How does a nanobody grip a largely helical surface where aromatic and aliphatic side chains lie beside charged arginines and a glutamate? It has to cover the greasy parts without stranding polar groups away from water. The target here is a MalT-like TPR region domain-containing protein from an unclassified Mesorhizobium, possibly just one domain of it.

Target sequence: MQRFSVLHGLCASSYFAGKMEDAFALARQIVEFADRQVDPTFKLVAYRLLGTTQVLTGRSREALESLQSAERYRDPDR

Starting nanobody sequence: QVQLVESGGGSVQAGGSLRLSCAASGNTFLVLVVGWFRQAPGKEREGVAALVVPFDVTYYADSVKGRFTVSLDNAKNTVYLQMNSLKPEDTALYYCAATLRLSRRNFLGPGNYDYWGQGTQVTVSA

In silico complex, binder last:
């Protein structure tokens, strides 16, 4: 979906610009969108991004939970 | 702990194509960057391509840009290196590597990578 791609691109741009809290805020919006989707690939990508930005902003315990959630959505048959 | 296994190497004539695979196992949810490296006999290991997984951003060495493409199959947790228009100069042992640390630069530097595969040989005949 185009909204997902736009938010994901903005999140990446924020990271490469050194704006880690902005990247984290965008990752939360991406998860909110992904949680409403049926395709688990949206959830996999979103929670991995949330976990990554949580690491980058010093939220290590939360980051582990997010990354483990992303792994639960992996479906090698899809 | 992450394990990496490369496959897809082989011999091909100049101008040909190969696709290398890097299958990851173990705590792969911690992997943030995957890089492809190569080493020819008597030369230093050099970075070829890298993928910053969470952001889906790619980097390529100038010598392979436009010919090689790195990609990820999220479902299969496998990273590919598609190598087109191969040249004899591409002959090398190819490695995939992974790191759990994220930086904003130097993704083609081997010193930034913690986990390495054993390598797969690519040989390109004139």
């Amino acid at each position: 979906m185009q909204r997902f791609s736009v938010l994901h691109g903005l999140c990446a741009s924020s990271y490469f610009a050194g704006k880690m809290e902005d990247a984290f805020a965008l990752a939360r919006q991406i998860v909110e969108f992904a949680d409403r989707q049926v395709d688990p690939t949206f959830k996999l990508v979103a929670y991995r991004l949330l976990g990554t930005t949580q690491v980058l902003t010093g939220r290590s315990r939360e980051a582990l939970e997010s990354l483990q959630s992303a792994e639960r959505y992996r479906d090698p048959d899809r | 702990q992450v394990q990496l296994v490369e496959s897809g190497g082989g011999s091909v004539q100049a101008g040909g194509s190969l696709r290398l695979s890097c299958a990851a196992s173990g705590n792969t949810f911690l992997v943030l960057v995957v890089g492809w490296f190569r080493q020819a006999p008597g030369k230093e290991r050099e970075g070829v391509a890298a993928l910053v997984v969470p952001f889906d951003v790619t980097y390529y060495a100038d010598s392979v840009k436009g010919r090689f493409t790195v990609s990820l199959d999220n479902a299969k947790n496998t990273v590919y290196l598609q190598m087109n228009s191969l040249k004899p100069e591409d002959t090398a042992l190819y490695y995939c590597a992974a790191t759990l640390r994220l930086s904003r630069r130097n993704f083609l530097g081997p010193g930034n990578y913690d986990y390495w595969g054993q390598g797969t040989q690519v040989t390109v005949s004139a």

Every structure and binding outcome below is computed, and none is measured. Numbering runs sequentially along each chain, with no antibody scheme. Each step makes substitutions in the binder and is compared with the baseline, the best design so far.

Q: If the binder carries T28K, does its predicted binding get stronger?

A: No, it stays about the same, and the baseline stands. In CDR1, T28 only grazes the target's E71. Lysine could pair with that glutamate, but it forms no lasting contact.

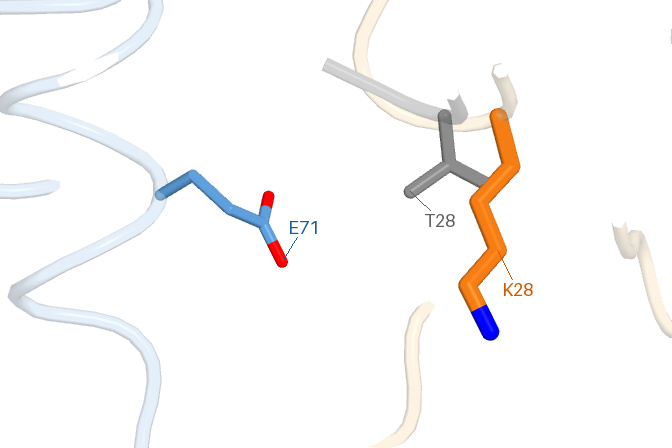
T28K near the target's E71, with the old side chain gray, the new one orange and target residues blue. Dashes in these pictures mark polar contacts in a single prediction; some don't hold up in repeat predictions, and the text doesn't count them.

Q: Is the S103T variant predicted to bind more strongly?

A: No, it appears comparable and is not kept. This CDR3 position hydrogen-bonds to the target's Y15 through the backbone with either residue, so the added methyl probably matters little.

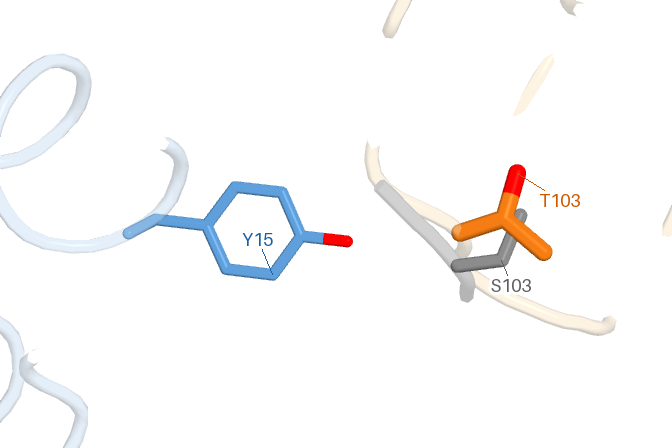
S103T beside the target's Y15.

Q: After F55Y, does predicted binding go down?

A: Yes, it drops sharply, so F55 stays. This CDR2 ring nestles among the target's C11, A12, Y15, L49 and T52. Tyrosine keeps those neighbours, but its hydroxyl may be costly to bury in a mostly nonpolar pocket. The binder's L102 and R104 also lose contacts with the target's Y15.

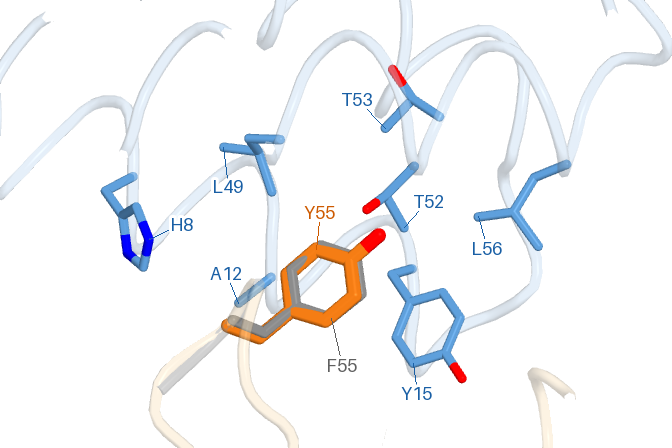
F55Y among the target's A12, Y15, L49 and T52.

Q: How does F29G compare with the baseline in predicted affinity?

A: It matches closely, and the baseline is unchanged. F29 in CDR1 lies against the target's L64, L67 and Q68, while glycine just brushes L67 and E71. Losing a whole ring so cheaply suggests that this patch contributes little.

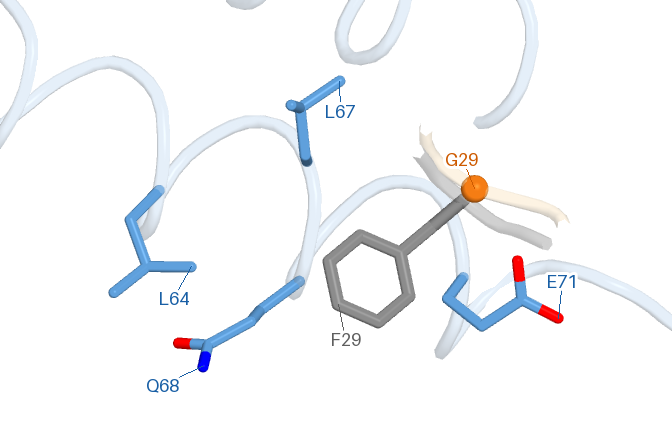
F29G with the target's L64, L67, Q68 and E71.

Q: Is predicted binding lost with V53I+L100Q?

A: No, it is gained, and the pair enters the baseline. In CDR2, isoleucine leans on the target's R48 as valine does, offering more hydrocarbon to the arginine's aliphatic stem. Position 100 in CDR3 has no stable target contact either way. The binder's T28 gains a hydrogen bond to target E71, L32 meets target R48, and F55 reaches target L56, though S103 and R104 lose backbone bonds to target Y15. Neither substitution can be credited alone.

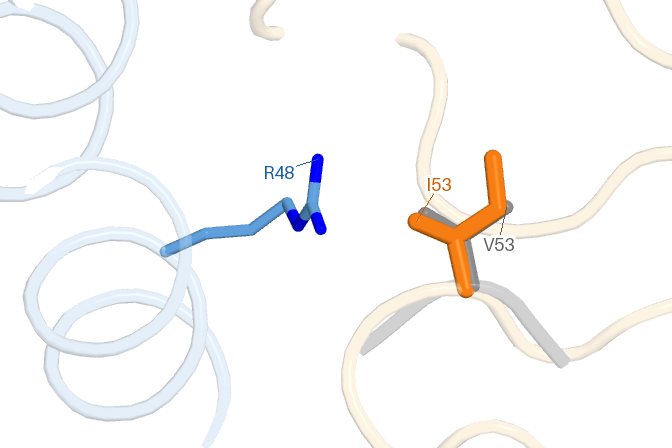
V53I against the target's R48.

Q: If the binder carries F29W+F55Y, does its modelled binding get stronger?

A: No, it weakens, and both are dropped. Tryptophan extends the CDR1 contact to the target's E71, while tyrosine gives up the target's L56. F55Y is the likelier cause, given its earlier result alone.

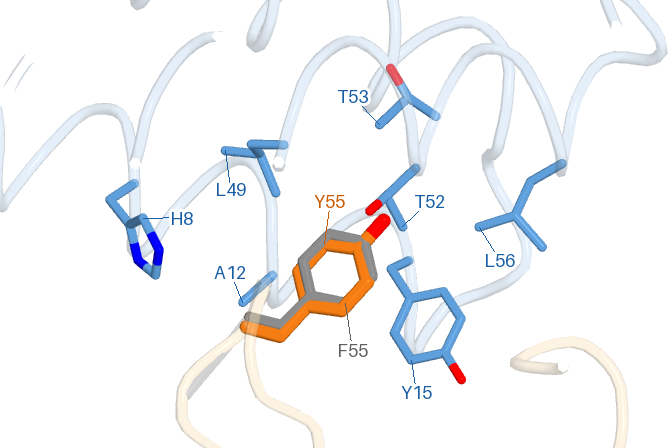
F55Y with the target's Y15, L49, T52 and L56.

Q: Is the I53L variant predicted to bind more strongly?

A: No, it appears to bind far more weakly, so I53 remains. Isoleucine rests on the target's R48, whereas leucine yields no reliable bound structure. Since the two are isomers, shape is the probable issue, though no contacts are available to confirm it.

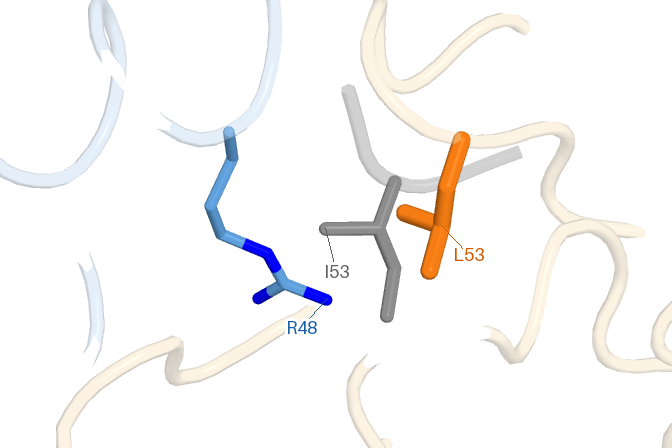
I53L next to the target's R48.

Q: After I53D+D56E, does predicted binding go down?

A: No, it stays level, and the baseline holds. Aspartate swaps nonpolar contact with the target's R48 for a salt bridge, while the binder's L32 and N74 lose contacts with that arginine. These changes may offset each other. Position 56 only skims the target's H8 with either acid.

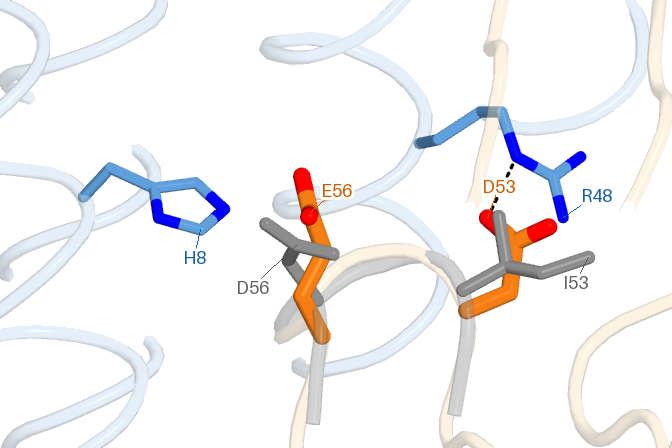
I53D+D56E with the target's H8 and R48.

Q: How does L32F+F55S compare with the baseline in predicted affinity?

A: It falls far short and is discarded. L32 in CDR1 touches the target's R48 and L67, and F55 fills the nonpolar pocket, but the variant cannot be placed with confidence. Small, polar serine would plausibly leave that pocket empty, although the bulkier F32 may contribute.

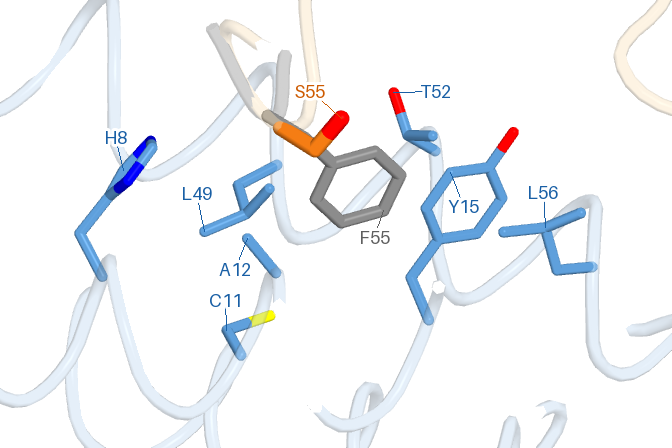
F55S, laid onto the earlier design's pose, among the target's C11, A12, Y15, L49 and T52.

Q: Is predicted binding lost with L32N+L102R?

A: Yes, it declines steeply, and neither is kept. In the baseline, L102 in CDR3 lies against the target's Y15 and T52, with a backbone hydrogen bond to Y15. The variant has no dependable pose. A long, charged arginine may fit badly there, but L32's nonpolar contacts are removed at the same time.

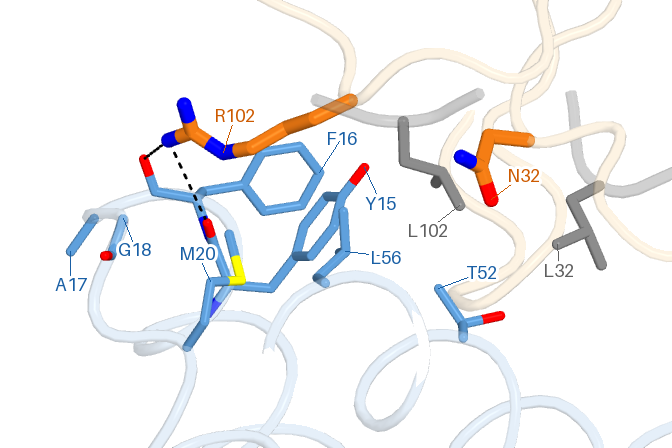
L32N+L102R with the target's Y15, F16, T52 and L56.

Q: If the binder carries P54H+F107W, does its predicted binding get stronger?

A: No, it weakens, so the baseline stays. Histidine retains the CDR2 backbone hydrogen bond to the target's H8 but loses proline's contact with target T52, and the binder's L32 and I53 leave target R48. Either ring at 107 in CDR3 hardly reaches the target's Y15. Proline may help shape its loop, though the pair leaves that unproven.

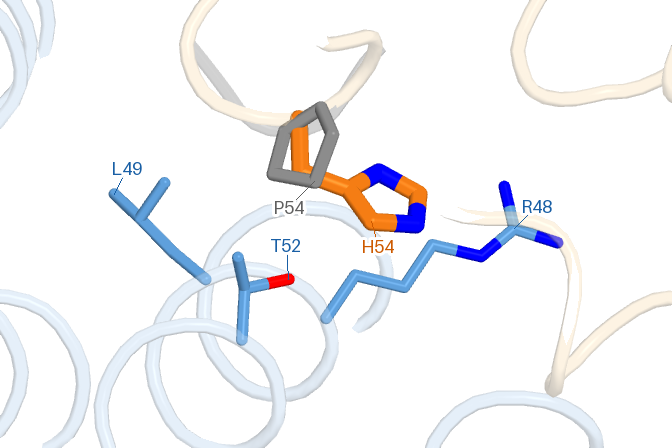
P54H near the target's R48, L49 and T52.

Q: Is the L102M variant predicted to bind more strongly?

A: No, it appears comparable, and L102 is retained. Methionine keeps the contact with the target's T52 but loses those with Y15. Another nonpolar side chain of similar size seems adequate.

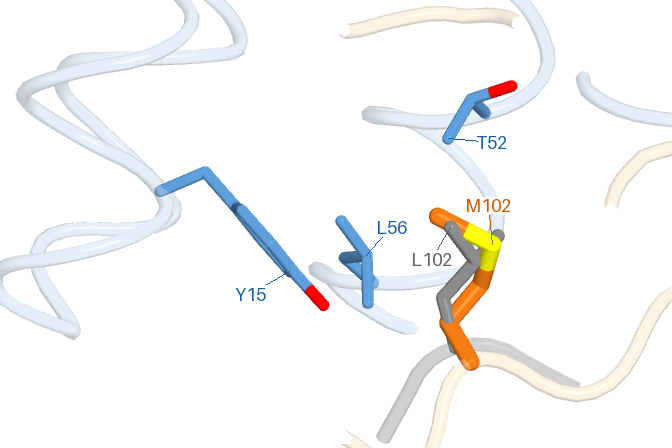
L102M with the target's Y15, T52 and L56.

Q: After F55A, does predicted binding go down?

A: Yes, by a wide margin, and F55 stays. A methyl cannot span the pocket from the target's C11 to L56 as the ring does, and no convincing complex emerges. This single substitution points to the ring as an anchor.

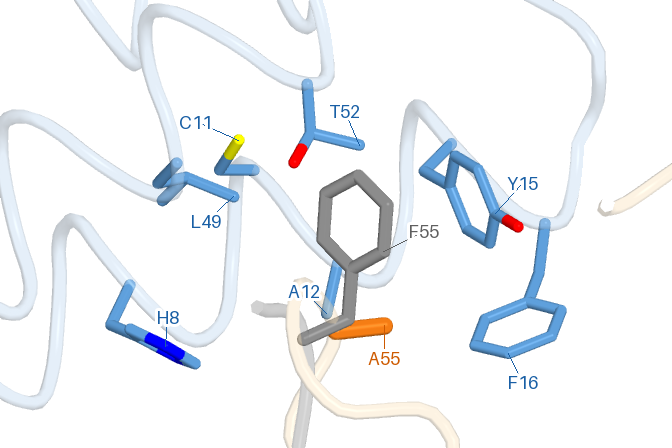
F55A among the target's C11, A12, Y15, L49 and T52.

Q: How does T28K+L32N compare with the baseline in predicted affinity?

A: It outperforms the baseline and replaces it. Lysine loses threonine's hydrogen bond to the target's E71 and only grazes E71 and R74. Asparagine gives up leucine's contacts with the target's R48 and L67. These losses do not explain the gain, but CDR3 may: S103 regains its backbone bond to target Y15, and R104 touches that residue and bonds to the backbone of target F16, although other contacts disappear. The tolerance of N32 here also casts suspicion on L102R in the earlier pairing.

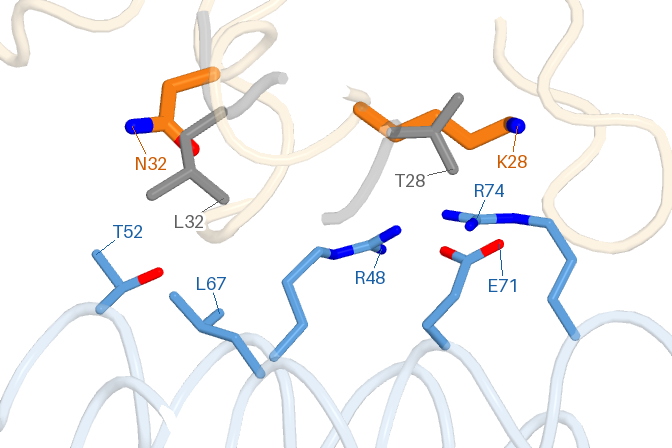
T28K+L32N with the target's R48, L67, E71 and R74.

Q: Is predicted binding lost with S103T on this baseline?

A: No, it is preserved, but without a gain S103 stays. This time threonine loses the backbone bond to the target's Y15, suggesting that this bond is dispensable.

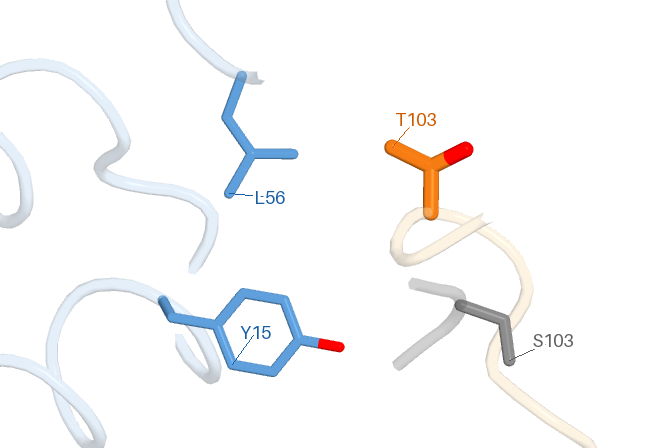
S103T near the target's Y15 and L56.

Q: If the binder carries V57I, does its predicted binding get stronger?

A: Yes, it does, and the substitution is kept. In CDR2, valine touches the target's F16, whereas isoleucine settles against its Y15. The extra carbon probably improves the fit to this aromatic residue, which also borders the binder's F55.

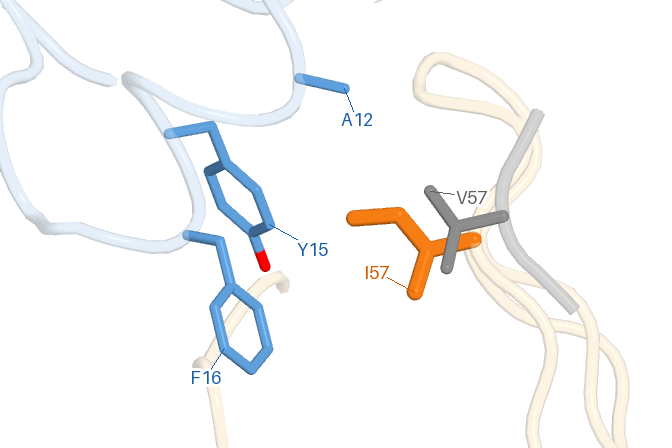
V57I with the target's A12, Y15 and F16.

The best design overall carries T28K+L32N+V53I+V57I+L100Q. It is predicted to bind far better than the start, with a confidently modelled interface.

Final sequence: QVQLVESGGGSVQAGGSLRLSCAASGNKFLVNVVGWFRQAPGKEREGVAALVIPFDITYYADSVKGRFTVSLDNAKNTVYLQMNSLKPEDTALYYCAATQRLSRRNFLGPGNYDYWGQGTQVTVSA

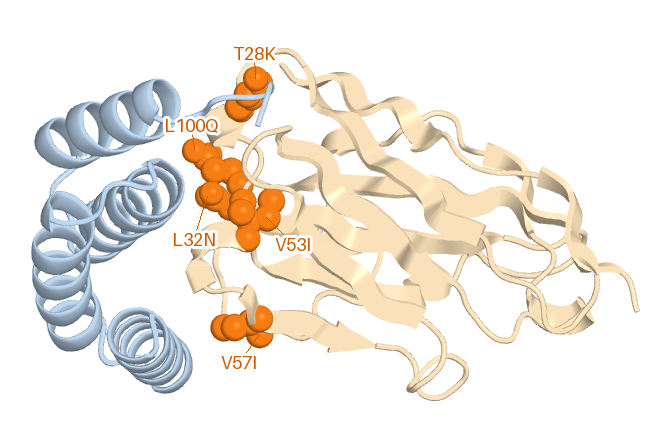
The final complex, with the target pale blue, the binder pale orange and side chains that differ from the start as orange spheres.

The predictions favor a binder centred on CDR2. Above all, they favor phenylalanine at 55, filling the pocket lined by the target's C11, A12, Y15, L49, T52, T53 and L56. Around it, they favor proline at 54 by the target's H8 and T52, isoleucine at 57 against its Y15, and isoleucine at 53 against its R48, where aspartate is also tolerated alongside D56E.

Support comes from the binder's L102 and R104, which hydrogen-bond with the target's Y15 and F16, and from framework N74, which bonds to the target's R48 and R74. Leucine or methionine suits 102, while 29 and 103 seem forgiving. K28, N32 and Q100 are supported only as members of pairs, and K28 sits near a like charge in the target's R74. The predictions argue against a hydroxyl or small side chain at 55 and leucine at 53, and less certainly against histidine at 54 and arginine at 102.